The target was an IrrE N-terminal-like domain-containing protein from Bifidobacteriaceae. The site considered here comprised a group of short strands and the loops and helices beside them. All structures and binding outcomes described below were predicted by a computational model, and none was measured.

The target sequence was: MCQNVLDWSIMLRFDSLYDEAARLGVRVEERRLSGSVCGYYYDACRLILLDEHLADHQRLCTLCHELVHAEYRDVACGIDSRFETRTRRITASRLISDVDYKLAESMYGTDVWLLSEALGVTCDVIQDYRSFLSTPVPV

The starting design, a 75-residue minibinder, was: QPNLGLNAYVADTGATRQETMDAMFKDYLVVAREYAAENGGFDLEEVFDEFIEEQVPEDDPDVDVDALRAKYVDN

Co-folded model of the target and the binder:
């Protein structure tokens, strides 16, 4: 049951991300990548590479992350972390709805690993959501 | 996890920024050759220089660009 719902949600989000890539004129390819790298964005040729060995939830989060860089045409931001912080915030907001997060939290508590499994994202994305987006809203 | 900069997640492996840039260029080069025919040919030094300009901040103390150039362009 949970597996079936998770698989459907991941596939819908992938379809949305590939539509976004097409709108941006960005190619997405899966390849065997070197070392421990999950993905890259190369602005000169408008290309995203994803490691073909990623689990589905890792690939989803990586693709979303690189698409944000593509949207903003980010370059040379390794020392200045503001672009990466922005990218992480946007990735979390696109992959996690407030409704789904609150439901998962009500069912599983605040355990990051359980929430990541329930929502089909990486633990890093859960942590980013909590840091940037789950600020209490005044009632 | 270490924030190694733009465009890559590196699982907590302790990879240096130099090692990450090396891997990024190595993987880029494989596909750059495939796409270069559509853009009027392939110039390795130009591809390398454009990659460095795009990925490496001018003042990055952790990336030895000369070492990368020697590895990929000069040899």
């Amino acid at each position: 049951m949970c597996q079936n719902v998770l698989d459907w949600s991941i596939m819908l989000r992938f379809d949305s991300l590939y539509d976004e890539a097409a709108r941006l004129g960005v190619r997405v390819e899966e390849r065997r990548l070197s070392g421990s790298v999950c993905g890259y964005y190369y602005d000169a040729c408008r290309l995203i590479l994803l490691d073909e060995h990623l689990a589905d939830h890792q690939r989803l989060c990586t693709l979303c992350h690189e698409l944000v860089h593509a949207e903003y045409r980010d370059v040379a931001c390794g020392i200045d972390s503001r672009f990466e912080t922005r990218t992480r915030r946007i990735t979390a907001s696109r992959l996690i709805s407030d409704v789904d997060y609150k439901l998962a939290e009500s069912m599983y508590g605040t355990d990051v690993w359980l929430l990541s499994e329930a929502l089909g994202v990486t633990c890093d994305v859960i942590q980013d959501y909590r840091s940037f987006l789950s600020t209490p809203v005044p009632v | 996890q270490p924030n190694l900069g733009l465009n890559a997640y590196v699982a907590d492996t302790g990879a240096t920024r130099q090692e990450t840039m090396d891997a990024m260029f190595k993987d880029y080069l494989v596909v750059a050759r495939e796409y270069a025919a559509e853009n009027g040919g392939f110039d390795l030094e130009e591809v390398f220089d454009e990659f460095i300009e795009e990925q490496v901040p001018e003042d990055d103390p952790d990336v030895d660009v000369d070492a990368l150039r020697a590895k990929y362009v000069d040899n």

The first mutant combined p.Ala23Phe and p.Glu54Arg, and its main feature was a weaker predicted interaction with the target. Binder Glu54, in the second helix, had rested against target Tyr42, Asp43 and Val75 and hydrogen-bonded to the nearby backbone, whereas binder Ala23, in the first helix, had only grazed the surface. The mutant could not be placed reliably, so the cause remained unclear, and the starting sequence stayed the working design.

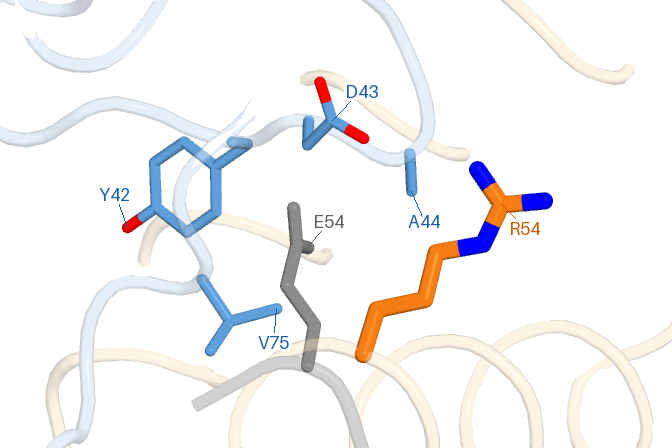
The p.Glu54Arg edit, with the old side chain in gray, the new one in orange and target Tyr42, Asp43, Ala44 and Val75 in blue. Dashes in these pictures mark polar contacts in a single prediction; the text goes by what most predictions agree on, which may be fewer bonds.

The mutant carrying p.Glu38Lys and p.Glu54Lys was assessed next, and its predicted binding was far stronger than that of the working design. Binder Lys54 lay against target Ala76, and the removal of a negative charge near target Asp43 may have relieved repulsion, although binder Lys38 brought a like charge close to target Arg27. The binder also shifted: its Val31 left target Leu47 and Leu49, while its Leu4 settled on target Tyr42 and formed backbone hydrogen bonds with Asp43 and Ala44. Neither edit could be credited alone, and both were carried forward.

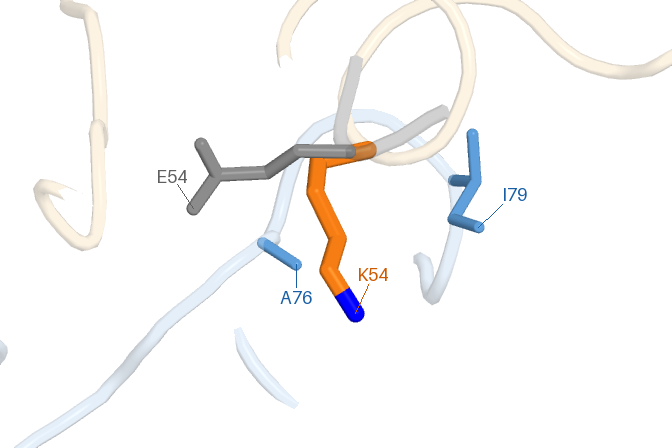
The p.Glu54Lys edit near target Ala76 and Ile79, with the old binder superposed on the new pose.

The edits p.Asp27Leu and p.Tyr35Phe were predicted to leave the binder holding the target far less tightly, and were discarded. Binder Asp27 had hydrogen-bonded to target Ser34 and Tyr40, and binder Tyr35 had touched target Cys45. No dependable complex emerged. A leucine side chain cannot make those bonds, which offered a plausible but untested explanation.

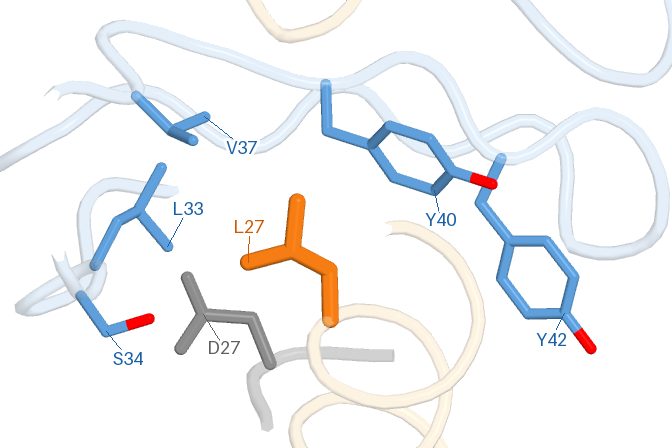
The p.Asp27Leu edit among target Leu33, Ser34, Val37, Tyr40 and Tyr42.

With p.Ala11His and p.Met24Phe in place, computed binding stayed about level. Binder His11 kept the backbone bond to target Ser36 and added packing on Ser36 and Cys38, while binder Phe24 reached target Val37 and Ile79 as well as Tyr40. The extra contact brought no evident benefit, and neither edit was kept.

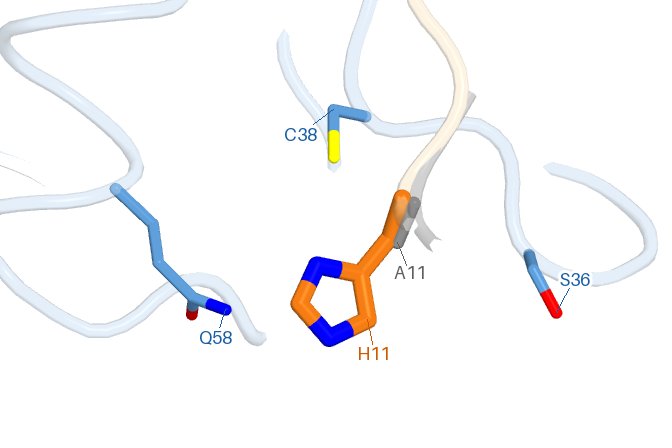
The p.Ala11His edit beside target Ser36, Cys38 and Gln58.

The essential result for p.Lys26Val with p.Asp27Asn was a greatly weakened modelled interaction, and the pair was dropped. No reliable binding arrangement was found. Because binder Lys26 had scarcely reached target Ser34, suspicion fell on the loss of binder Asp27, whose carboxylate may accept hydrogen bonds there better than a similarly sized amide.

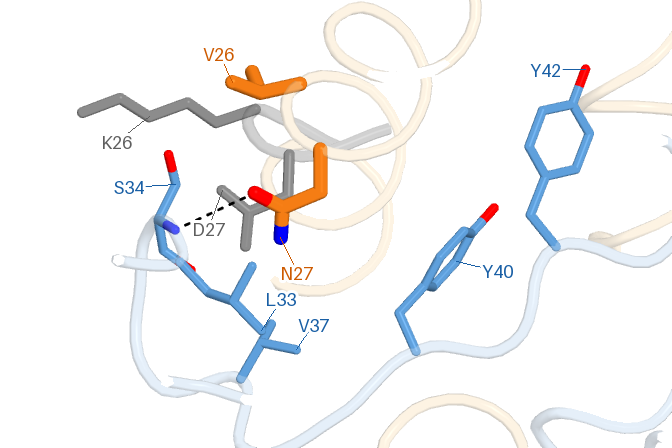
The p.Asp27Asn and p.Lys26Val edits with target Leu33, Ser34, Val37, Tyr40 and Tyr42.

For the mutant bearing p.Asn7Phe and p.Pro57Val, predicted binding was on par with that of the working design, which was retained. Asn7, on the binder's strand, had hydrogen-bonded to the backbone of target Tyr41 and Asp74, whereas the phenylalanine only brushed target Glu66, His69 and Glu84. Binder Gly5 also lost its bond to target Asp43, while binder Val57 preserved the contact with target Ile79. The contacts did not explain why these losses were tolerated.

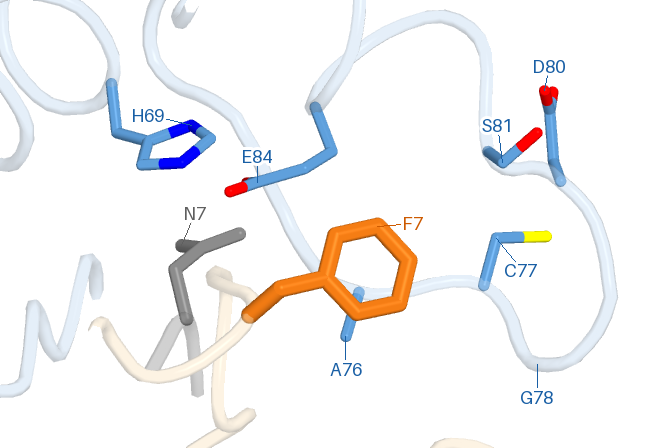
The p.Asn7Phe edit near target His69, Ala76, Cys77 and Glu84.

Together, p.Met24Ala and p.Gln55Phe were expected to leave the binder far more loosely attached, and neither was adopted. Shortening binder Met24 removed most of its contact with target Tyr40. Binder Phe55 and Met21 gained packing on target Ala76 and Ile79, respectively, but binder Leu4 left target Tyr42 and binder Pro57 left target Ile79. Reduced nonpolar cover of the two tyrosines may have outweighed the gains.

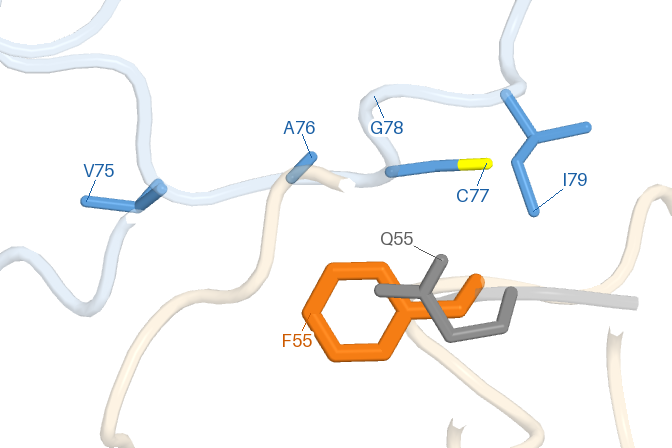
The p.Gln55Phe edit alongside target Val75 to Ile79.

Once p.Gly5Tyr and p.Ala23Thr were introduced, predicted binding fell sharply, and the working design stood. Binder Tyr5 lay against target Asp124 in a shifted pose, and the backbone bonds from binder positions 4 and 5 to target Asp43 and Ala44 disappeared. Binder Thr23 still touched target Ser34. Glycine may have allowed a loop conformation that tyrosine disfavored, although that edit was not tested alone.

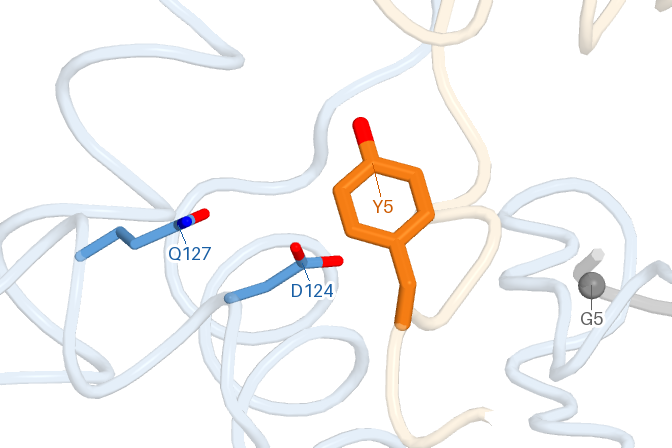
The p.Gly5Tyr edit near target Asp124 and Gln127, with the old binder superposed on the new pose.

The finding for p.Leu4Met with p.Val10Ala was that they severely weakened the computed interaction, so both were set aside. Binder Leu4 had rested on target Tyr42, and binder Val10 on target Ser36. The mutant had no trustworthy placement, but changing the packing near both ends of the binder's strand may have unseated it.

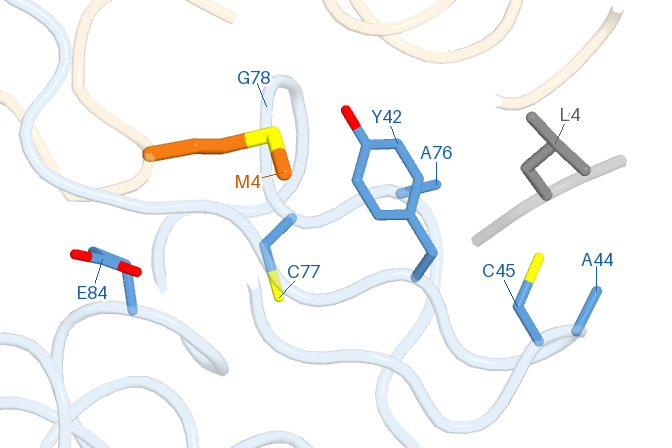
The p.Leu4Met edit overlaid on the earlier design's pose, near target Tyr42, Ala44, Cys45 and Ala76.

When p.Asn3Arg and p.Thr13Ser were assessed together, modelled binding roughly matched that of the working design, and they were not retained. Binder position 3 remained at the fringe of target Ala44. Binder Ser13 kept the hydrogen bond to target Ser36 but, lacking threonine's methyl group, lost the packing. Elsewhere, new bonds to the backbone of target Val75 and Cys77 may have offset the loss of the bond between binder Gly5 and target Asp43.

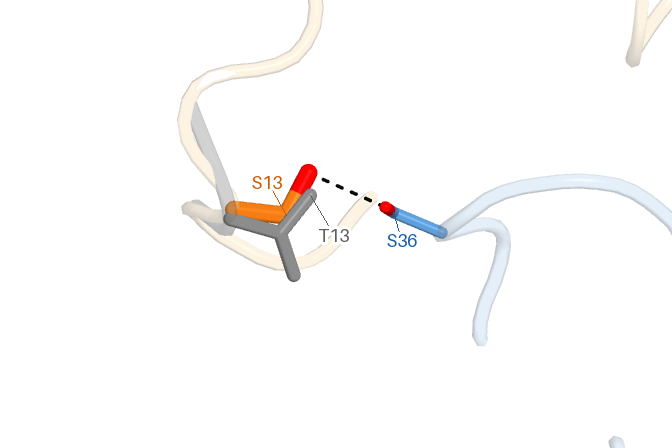
The p.Thr13Ser edit beside target Ser36.

Pairing p.Leu6Met with p.Thr13Ser was predicted to leave the binder holding the target more tightly, and both edits entered the working design. Binder Met6 still lay on target Tyr40 and Tyr42 and added a backbone bond to Ala76, while binder Asn7 gained a bond to the backbone of target Cys77. Binder Ser13 behaved as before. The flexible methionine may have let the strand settle more closely, though it was never tested without the serine.

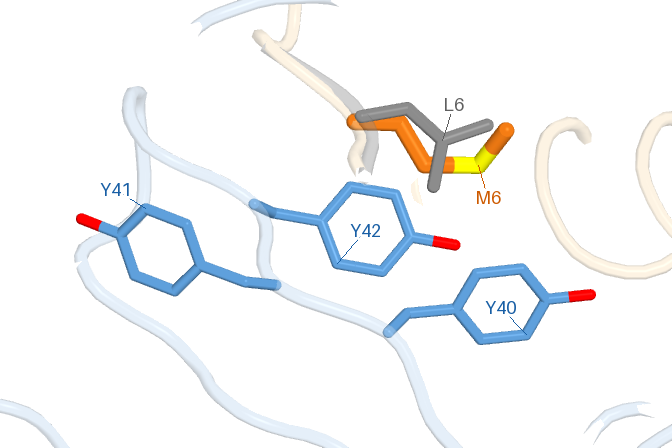
The p.Leu6Met edit against target Tyr40, Tyr41 and Tyr42.

With p.Tyr9Gln and p.Gln55Ile present, computed binding fell, and the mutant was passed over. Binder Gln9 preserved the backbone pairing with target Cys38 and Gly39 and the contact with His65, but lost the packing on target Thr62 and the bonds to Glu66 and Asp124. Binder position 55 was marginal before and after, making the missing tyrosine the likelier cause.

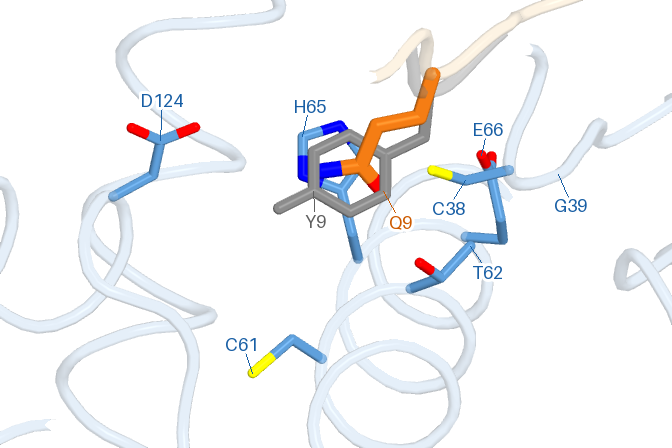
The p.Tyr9Gln edit among target Cys38, Gly39, Thr62, His65, Glu66 and Asp124.

The main point about p.Asn7Ile with p.Tyr9Arg was that they weakened the predicted interaction, and neither was kept. Binder Arg9 maintained most of the tyrosine's contacts and formed a salt bridge with target Asp124. Binder Ile7, however, could not make the side-chain bonds to the backbone of target Asp74 and Cys77, and binder Gly5 lost its bond to target Asp43. The new charge pair apparently did not compensate.

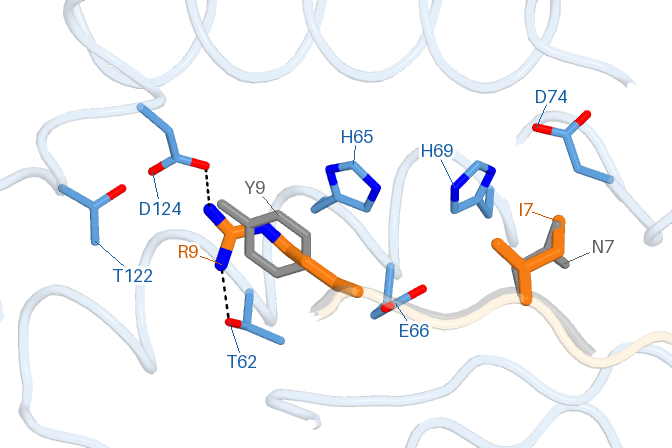
The p.Tyr9Arg and p.Asn7Ile edits with target Thr62, His65, His69, Asp74 and Asp124.

In the mutant combining p.Asn7Leu and p.Ala11Leu, modelled binding was weaker than in the working design, which remained in place. Binder Leu7 exchanged side-chain hydrogen bonds for packing on target Val75 and Ala76, and binder Leu11 met target Cys38 but lost the backbone bond to Ser36. The bonds from binder Gly5 to target Asp43 and binder Tyr9 to target Asp124 also vanished, suggesting that nonpolar contact was a poor substitute here.

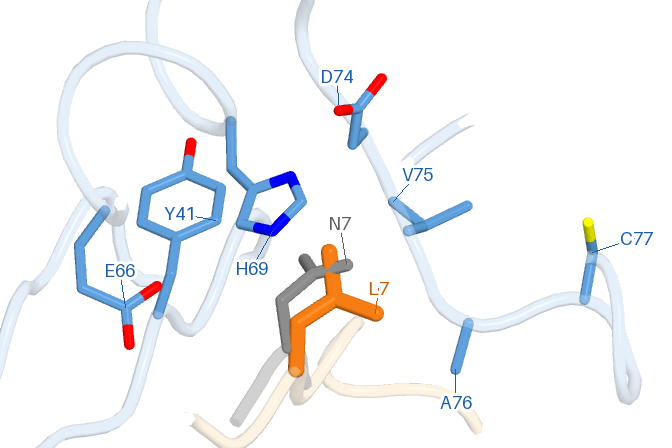
The p.Asn7Leu edit near target Tyr41, His69 and Asp74 to Cys77.

The edits p.Leu4Arg and p.Lys54Val were expected to loosen the binder's hold, and were not carried forward. Binder Arg4 lost both the packing on target Tyr42 and the backbone bonds to Asp43 and Ala44, while binder Val54 no longer rested on target Ala76. Either loss could have contributed.

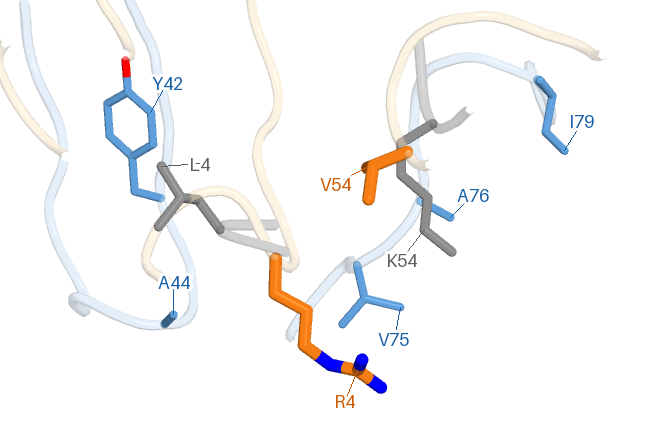
The p.Leu4Arg and p.Lys54Val edits with target Tyr42, Ala44, Val75, Ala76 and Ile79.

After p.Leu4Phe and p.Lys54Ser were made, predicted binding declined, and the working design was unchanged. Binder Phe4 retained the backbone bonds but lay on target Cys45 instead of Tyr42, and binder Tyr35 lost its own contact with that cysteine. Binder Ser54 still touched target Ala76. The ring may have fitted less well than leucine, or the lysine's charge may have mattered.

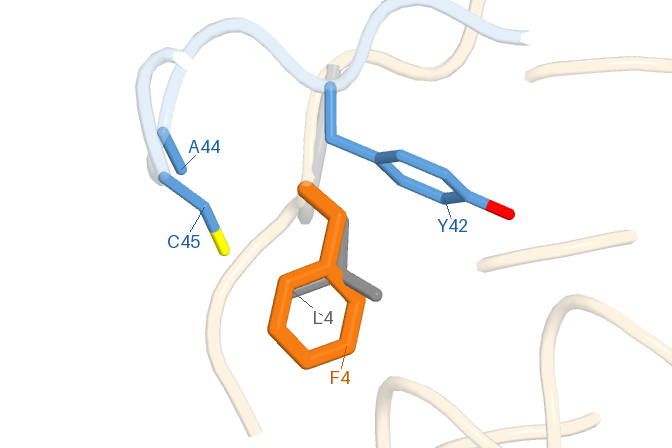
The p.Leu4Phe edit beside target Tyr42, Ala44 and Cys45.

The result for p.Ala8Val with p.Ala23Leu was a much weaker computed interaction, and both were rejected. Binder Val8 still met target Tyr40, and binder Leu23 target Ser34, while binder Tyr9 gained contact with target Cys38 and lost its bond to Asp124. Crowding by the larger side chains was possible, but these modest changes did not account for so large a decline.

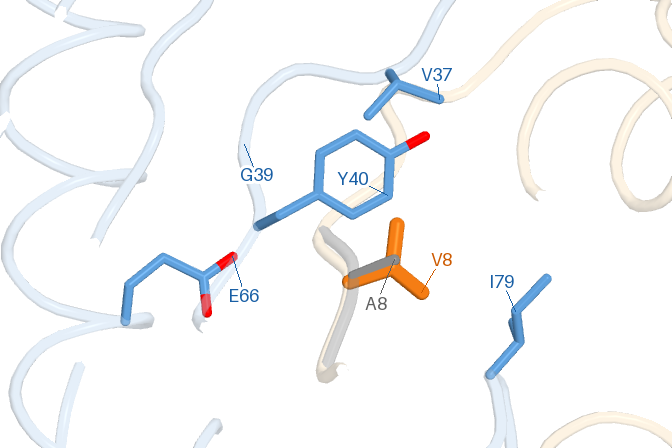
The p.Ala8Val edit among target Val37, Gly39, Tyr40, Glu66 and Ile79.

The best design overall carried p.Leu6Met, p.Thr13Ser, p.Glu38Lys and p.Glu54Lys, and was predicted to bind far more strongly than the starting design, through a confidently modelled interface.

Its sequence was: QPNLGMNAYVADSGATRQETMDAMFKDYLVVAREYAAKNGGFDLEEVFDEFIEKQVPEDDPDVDVDALRAKYVDN

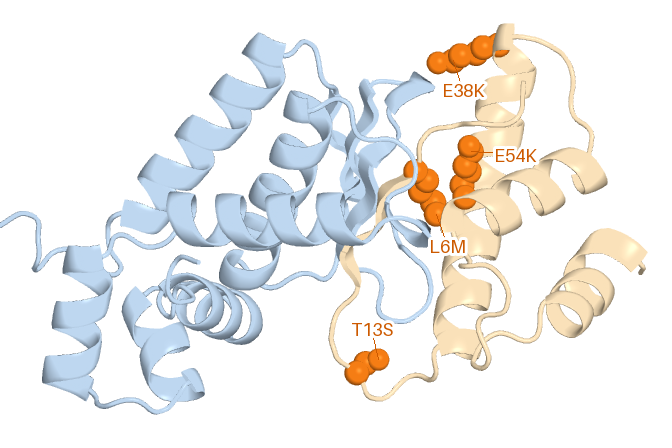
The whole final complex, with the target in pale blue, the binder in pale orange and side chains that differ from the start as orange spheres.

Taken together, the predictions favored a binder whose residues 4 to 11 ran along target Ser36 to Ala44, secured by backbone hydrogen bonds. Within that binder segment they favored leucine at position 4 and methionine at 6 to cover the target's tyrosines, glycine at 5, a small side chain at 8, and tyrosine at 9 to lie on target Thr62 and His65 and bond to Asp124. Binder Asn7 supplied further hydrogen bonds, although one mutant with phenylalanine there was tolerated. In the binder's helices, the preferred residues were aspartate at 27 for target Ser34 and Tyr40, alanine at 23, a sizeable nonpolar residue at 24, and the lysine pair at 38 and 54 in place of glutamates.

The predictions argued against replacing binder Leu4, Tyr9 or Asp27, enlarging binder positions 5, 8 or 23, and placing a branched aliphatic residue at binder position 7. Because every mutant carried two edits, these preferences for individual positions remained inferences.